# Design review: a minibinder against a Bradyrhizobium DUF892 domain-containing protein

The binder covers a helical face of the target, a DUF892 domain-containing protein from Bradyrhizobium. Leucines, valines and a phenylalanine form a long nonpolar strip there, with histidines, lysines and glutamates alongside.

Target sequence: MKDMQAHLERLRNEAEECELISKLATNATKKALFAKLAEHHRALVKEVEGAVASCSPSPSDDRVASEREGSPDA

Starting binder, 79 residues: PSPAERMIMINLLEAFMVSQIAKFIYMEPDYTPRKLRRAARRIIRQAAKRTPDPGIARSAARRFRRWIQSHLDIIDAQN

Predicted starting complex, target first:
């Protein structure tokens, strides 16, 4: 797995795509659905950002720092 | 995994499913509620294969199904 920041950037890009599709859509149902899709992606990004911040993304493996010498754990 | 790591995994898996259904809606000029339900079930099955933890898959699928159901109601109201 790549790092979490790459996943967050992907989610933000997908939210932008849904926003653009919504802005360009002429069908009212699709416009409303893509607006909701964009909102949902952004809500998920916010939850992930909060969870990462509460973990204080350590430069080292916080679970095994005392057990292994500087080896990151998944 | 920690509770925070578990929540991140659930949210990322749900985001995958939301992105997949967005592509289906965009590509289908005349999707119906039946087609949308079928696509959602297929997407849930694909998402379950992306994690070894069935609890994560179950949690993400539950949230995705709720989102789909609320949007089926929007489609019905437009008709």
């Amino acid at each position: 797995m790549k790092d979490m920041q790459a996943h967050l950037e992907r989610l933000r890009n997908e939210a932008e795509e849904c926003e653009l599709i919504s802005k360009l859509a002429t069908n009212a149902t699709k416009k409303a659905l893509f607006a909701k899709l964009a909102e949902h992606h952004r809500a998920l990004v916010k939850e992930v950002e909060g969870a990462v911040a509460s973990c204080s993304p350590s430069p080292s493996d916080d679970r095994v720092a005392s057990e292994r010498e500087g080896s990151p754990d998944a | 995994p920690s509770p925070a790591e578990r929540m991140i995994m659930i949210n990322l898996l749900e985001a995958f499913m939301v992105s997949q259904i967005a592509k289906f809606i965009y590509m289908e000029p005349d999707y119906t509620p039946r087609k949308l339900r079928r696509a959602a079930r297929r997407i849930i099955r694909q998402a379950a294969k992306r994690t070894p933890d069935p609890g994560i898959a179950r949690s993400a699928a539950r949230r995705f199904r709720r989102w789909i159901q609320s949007h089926l109601d929007i489609i019905d109201a437009q008709n």

Binder helix 1 runs along the strip, from target M4 and V52 past L11 and L44 to L37 and F34. Helix 3 covers target T29, L33, K36 and H40 and forms a salt bridge with E47.

All structures and effects on binding described here come from computational prediction, not from laboratory measurement. Each mutant is built on and compared with the reference, the best design so far, which at first is the starting binder.

## 1. E14→D

The predicted interface with E14→D is likely worse than that of the reference. Binder E14, in helix 1, hydrogen bonds to target H40 and rests against L44. Aspartate keeps the charge but is one carbon shorter, so it may not reach them. The mutant cannot be placed reliably on the target, and E14 stays.

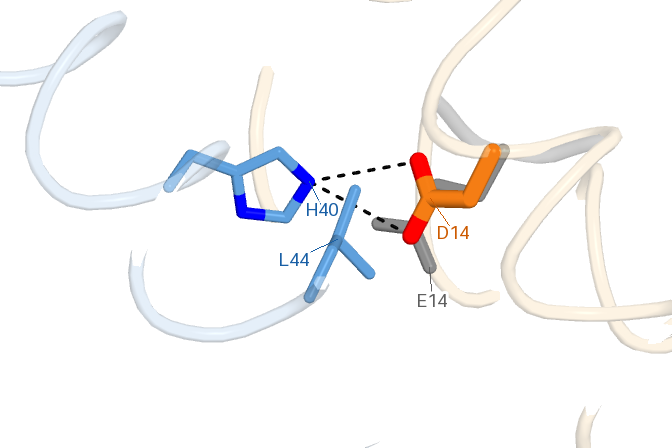
Binder E14→D beside target H40 and L44, with the old side chain in gray, the new one in orange and target residues in blue. The close-ups each come from a single predicted structure, whose polar contacts are dashed; a bond that most other predictions lack is treated as absent in the text.

## 2. P1→I + Q78→F

Predicted binding deteriorates after P1→I + Q78→F. Binder P1 has no stable contact with the target, while Q78, at the end of helix 3, lies against target T29. Both mutations add hydrophobic bulk near the chain ends, but the mutant's binding geometry is uncertain and neither can be blamed alone. Both are dropped.

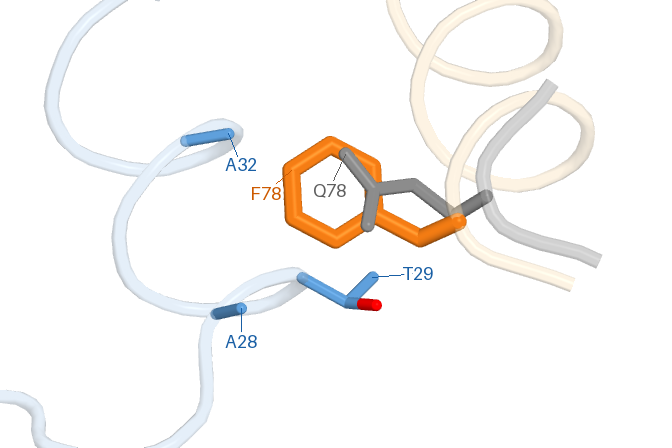
Binder Q78→F with target A28, T29 and A32.

## 3. N11→W + A15→I

Compared with the reference, N11→W + A15→I is predicted to reduce affinity. In helix 1, binder N11 touches target L44, E47 and V48 and hydrogen bonds to E47, while A15 meets target L11. The larger side chains may crowd this stretch, though no dependable model of the complex emerges to show it. The reference stands.

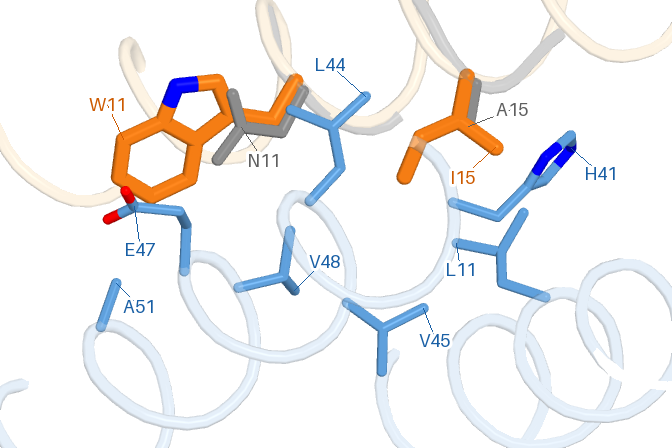
Binder N11→W + A15→I among target residues including L11, L44, E47 and V48.

## 4. H71→L

In the H71→L mutant, the modelled interaction with the target is greatly strengthened. At this helix 3 position, both histidine and leucine lie against target L33 and K36. Leucine is plausibly a better match for L33 and the hydrocarbon stem of K36, since it buries no polar atoms.

Elsewhere, binder I74 gains contact with target A32 and L33, and binder I8 with target M1. Binder N11 and R63 lose their polar links to target E47, and binder S19 its hydrogen bond to target H41. H71→L is carried forward in the new reference.

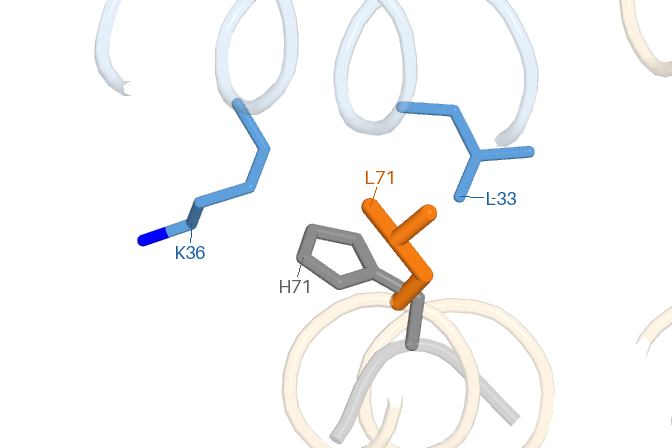
Binder H71→L with target L33 and K36.

## 5. S70→W

Introducing S70→W is expected to lower binding sharply. Binder S70, in helix 3, touches target K36, whereas tryptophan finds no lasting partner. The polar links to target E47 and H41 return without compensating. The large ring may fit poorly beside K36, but the contacts do not explain so large a drop. S70 stays.

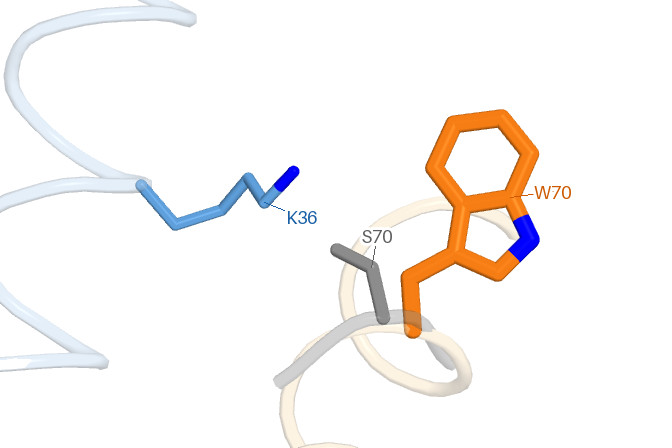
Binder S70→W with target K36.

## 6. L12→F + I74→L

The computed interface with L12→F + I74→L is likely on a par with that of the reference. In helix 1, F12 keeps leucine's contacts with target M4, H7 and V48 and adds L8 and L11. In helix 3, L74 covers target A32, L33 and K36 as isoleucine does. The polar links to target E47 return, and binder W67 loses target K36. The wider contact brings no net gain, and neither mutation is kept.

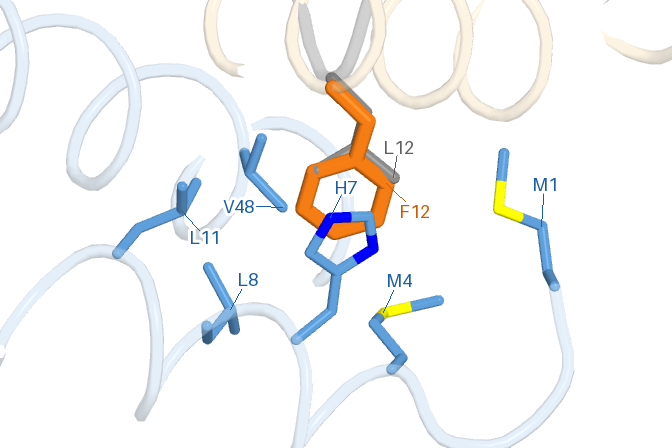
Binder L12→F among target residues including M4, H7, L8, L11 and V48.

## 7. A22→R

Modelled binding deteriorates after A22→R. Binder A22, in helix 1, sits against target L37. Arginine keeps that contact, reaches target C18 and forms a salt bridge with E17, while binder I8 loses target M1. Confining a long, charged side chain beside the nonpolar strip may cost more than the salt bridge repays. A22 stays.

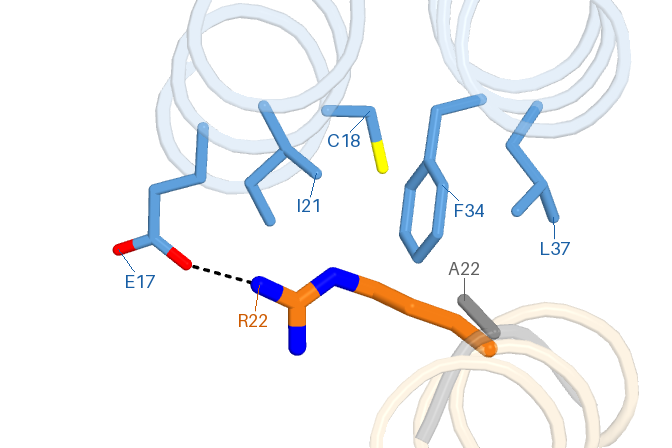
Binder A22→R with target E17, C18, I21, F34 and L37.

## 8. W67→Y

Relative to the reference, W67→Y is predicted to reduce affinity greatly. Binder W67, in helix 3, spans target K36, L37 and H40, and tyrosine retains only L37 and H40. Possible causes are the smaller ring and the cost of bringing a hydroxyl near a leucine; this mutant cannot separate them. The reference is unchanged.

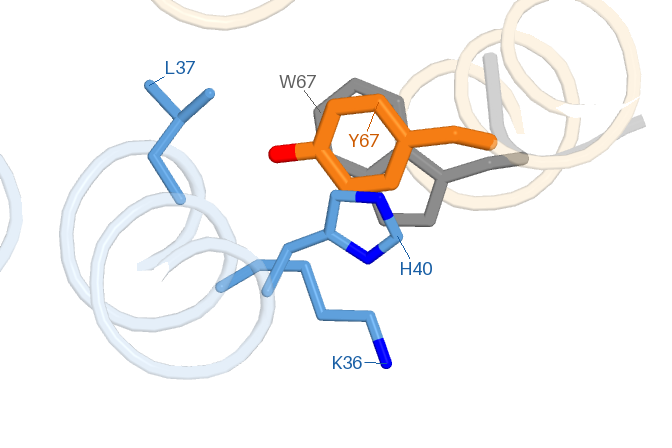
Binder W67→Y with target K36, L37 and H40.

## 9. I74→A

In the I74→A mutant, the predicted interaction is weakened. Binder I74 covers target A32, L33 and K36, but alanine reaches only K36. Binder W67 also loses target K36, and binder Q78 loses target T29. Although binder I25 and E28 gain backbone hydrogen bonds with target K30, this end of helix 3 appears to need nonpolar bulk. I74 stays.

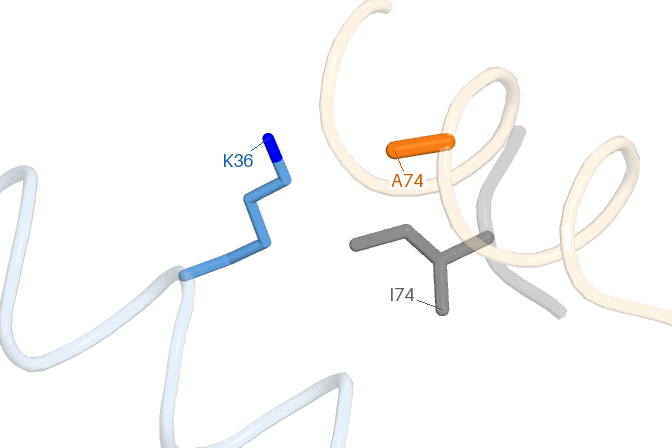
Binder I74→A with target K36, the old binder superimposed on the new pose.

## 10. L71→P

Introducing L71→P is expected to lower binding. Leucine lies against target L33 and K36, while proline only grazes L33. Proline also lacks the backbone amide hydrogen that a helix uses, so it may distort helix 3 as well as uncover the patch. L71 is retained.

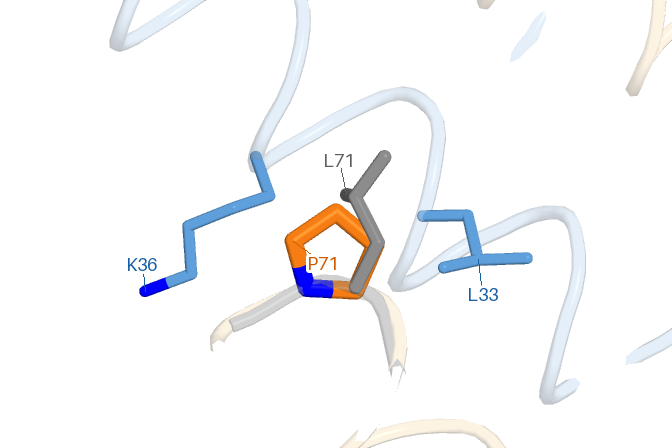
Binder L71→P with target L33 and K36.

## 11. Y31→P + W67→F

The predicted interface with Y31→P + W67→F is likely better than that of the reference. Binder loop residue 31 switches from target L33 to K30, and binder I25 and Y26 gain backbone hydrogen bonds with K30. Proline may hold the loop in a shape that suits this lysine.

Binder F67 meets target L37 and H40 and gives up K36, just as tyrosine does in mutant 8. That points to the hydroxyl, more than ring size, as tyrosine's problem, although the loop change could be masking a cost here. Neither mutation can be credited alone, and both enter the new reference.

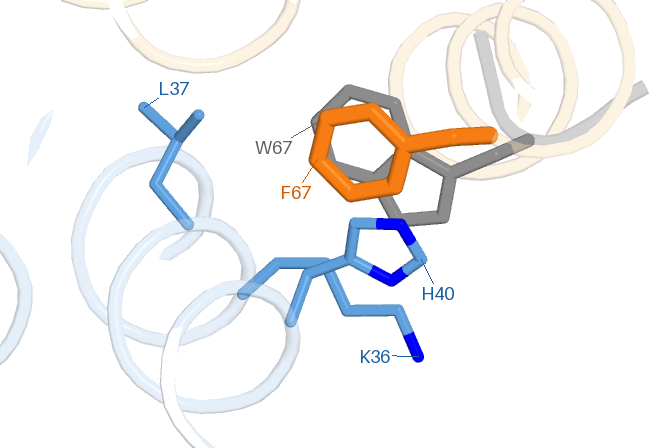
Binder W67→F with target K36, L37 and H40.

## 12. S70→E

Computed binding remains comparable after S70→E. Binder S70 now only brushes target K36, and glutamate forms a salt bridge with it. Ion pairs at the edge of an interface compete with water, which may be why this one adds no clear benefit. The mutation is not kept.

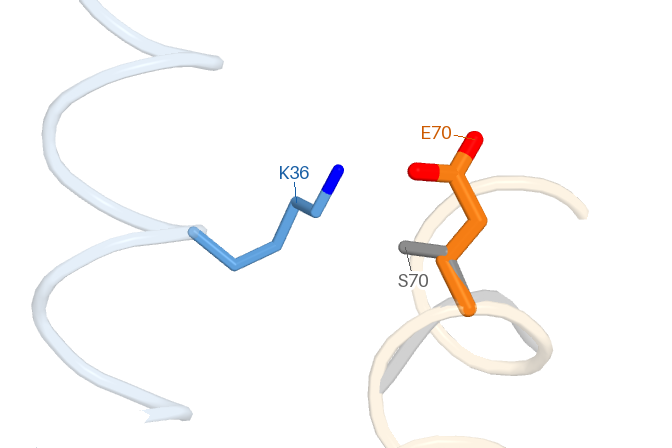
Binder S70→E with target K36.

## 13. I25→Y + R63→K

Against the reference, I25→Y + R63→K is predicted to reduce affinity severely. In helix 3, K63 preserves the salt bridge with target E47. In helix 1, Y25 keeps target F34 and adds L33, but loses the backbone hydrogen bond with K30. Binder Y26, E28 and P31 lose their links to K30 too. The bulkier ring may displace this segment, though the two mutations are not tested separately. Both are dropped.

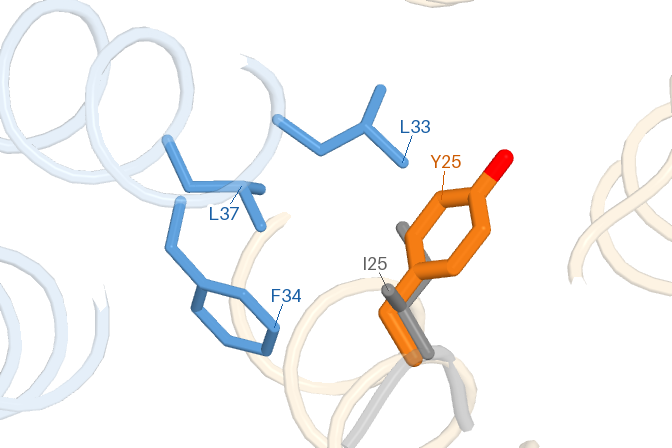
Binder I25→Y with target L33, F34 and L37.

## 14. I8→L + A22→T

In the I8→L + A22→T mutant, the modelled interaction is preserved. Both helix 1 positions keep their partners: target M4, A51 and V52 for residue 8, and target L37 for residue 22. Set beside mutant 7, this suggests that position 22 accepts a compact, neutral side chain more readily than a long, charged one. The reference stands.

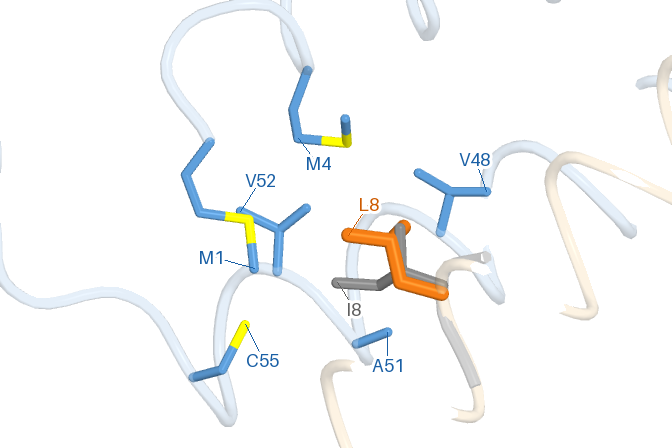
Binder I8→L among target residues including M4, A51 and V52.

## 15. E14→K + P29→N

Introducing E14→K + P29→N is expected to lower binding. Binder K14 still hydrogen bonds to target H40 and touches L44, while loop residue 29 loses a marginal contact with target K30. These small changes do not explain the result. Reversing the charge beside H40 or loosening the loop could each contribute. Neither mutation is kept.

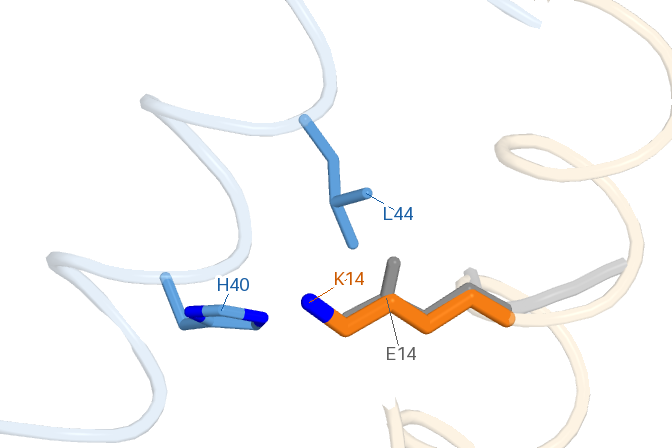
Binder E14→K with target H40 and L44.

## 16. N11→H + P29→I

The modelled interface with N11→H + P29→I is likely equal to that of the reference. Binder H11 keeps target V48 and leans on E47 without asparagine's hydrogen bond. Binder I29, like proline, only skims target K30. Neither that hydrogen bond nor the proline seems essential, and the reference is unchanged.

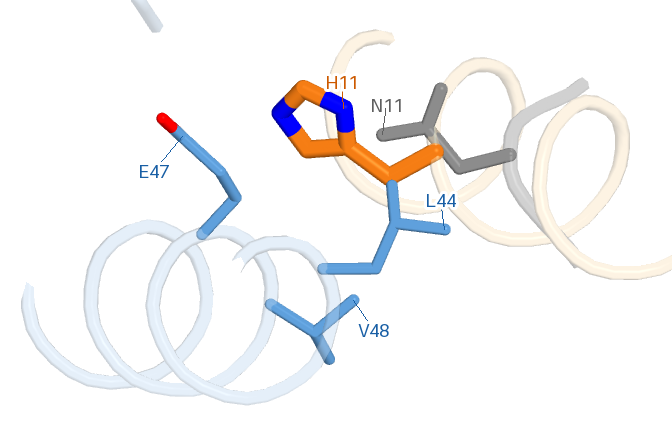
Binder N11→H with target L44, E47 and V48.

## 17. S19→I

Predicted binding stays comparable after S19→I. Binder S19, in helix 1, hydrogen bonds to target E14, whereas isoleucine simply rests against it. Along the same helix, A4 and M7 gain contact with target A51 and E47, respectively, while I8 loses target V52. These exchanges may cancel out, and S19 stays.

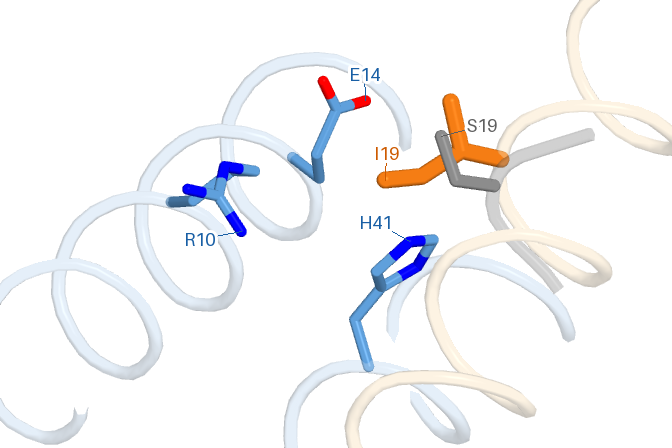
Binder S19→I with target R10, E14 and H41.

## What this target wants from a binder

The best design is mutant 11, which carries Y31→P + W67→F + H71→L. It is predicted to bind far better than the start, and its interface is modelled with confidence.

Final sequence: PSPAERMIMINLLEAFMVSQIAKFIYMEPDPTPRKLRRAARRIIRQAAKRTPDPGIARSAARRFRRFIQSLLDIIDAQN

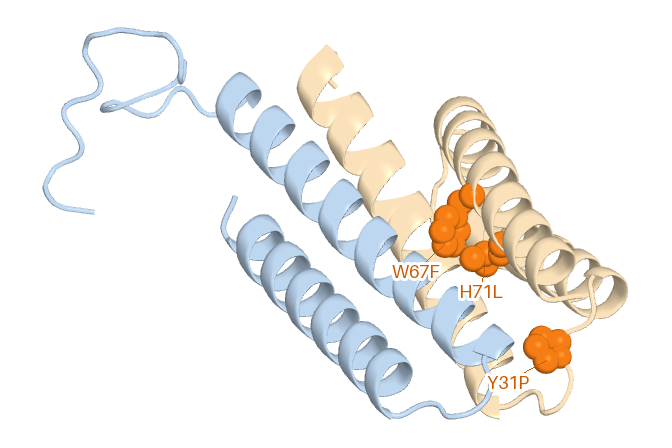
The whole final complex, with the target in pale blue, the binder in pale orange and the side chains that differ from the start as orange spheres.

The predictions most clearly favor nonpolar cover from helix 3 over target A32, L33, K36 and L37. Leucine at binder position 71 gives the largest gain, and position 74 prefers a branched aliphatic side chain to alanine. Phenylalanine serves at 67 when paired with P31, in a design where binder I25, Y26 and E28 make backbone hydrogen bonds with target K30.

Along helix 1, binder I8, L12, A15, V18, A22, I25 and Y26 cover the rest of the strip. The predictions favor a compact residue at 22 and glutamate at 14, facing target H40. Binder positions 8, 12 and 19 tolerate the hydrophobic replacements tried, without net gain. Added salt bridges bring no predicted benefit at 22 or 70.

The predictions argue against tryptophan at binder position 70, tyrosine at 67, proline at 71, arginine at 22 and aspartate at 14. With less certainty, since the mutations come in pairs, they also disfavor enlarging positions 11 and 15 together, placing lysine at 14, or putting a bulky ring at 25, next to the hydrogen bonds with target K30.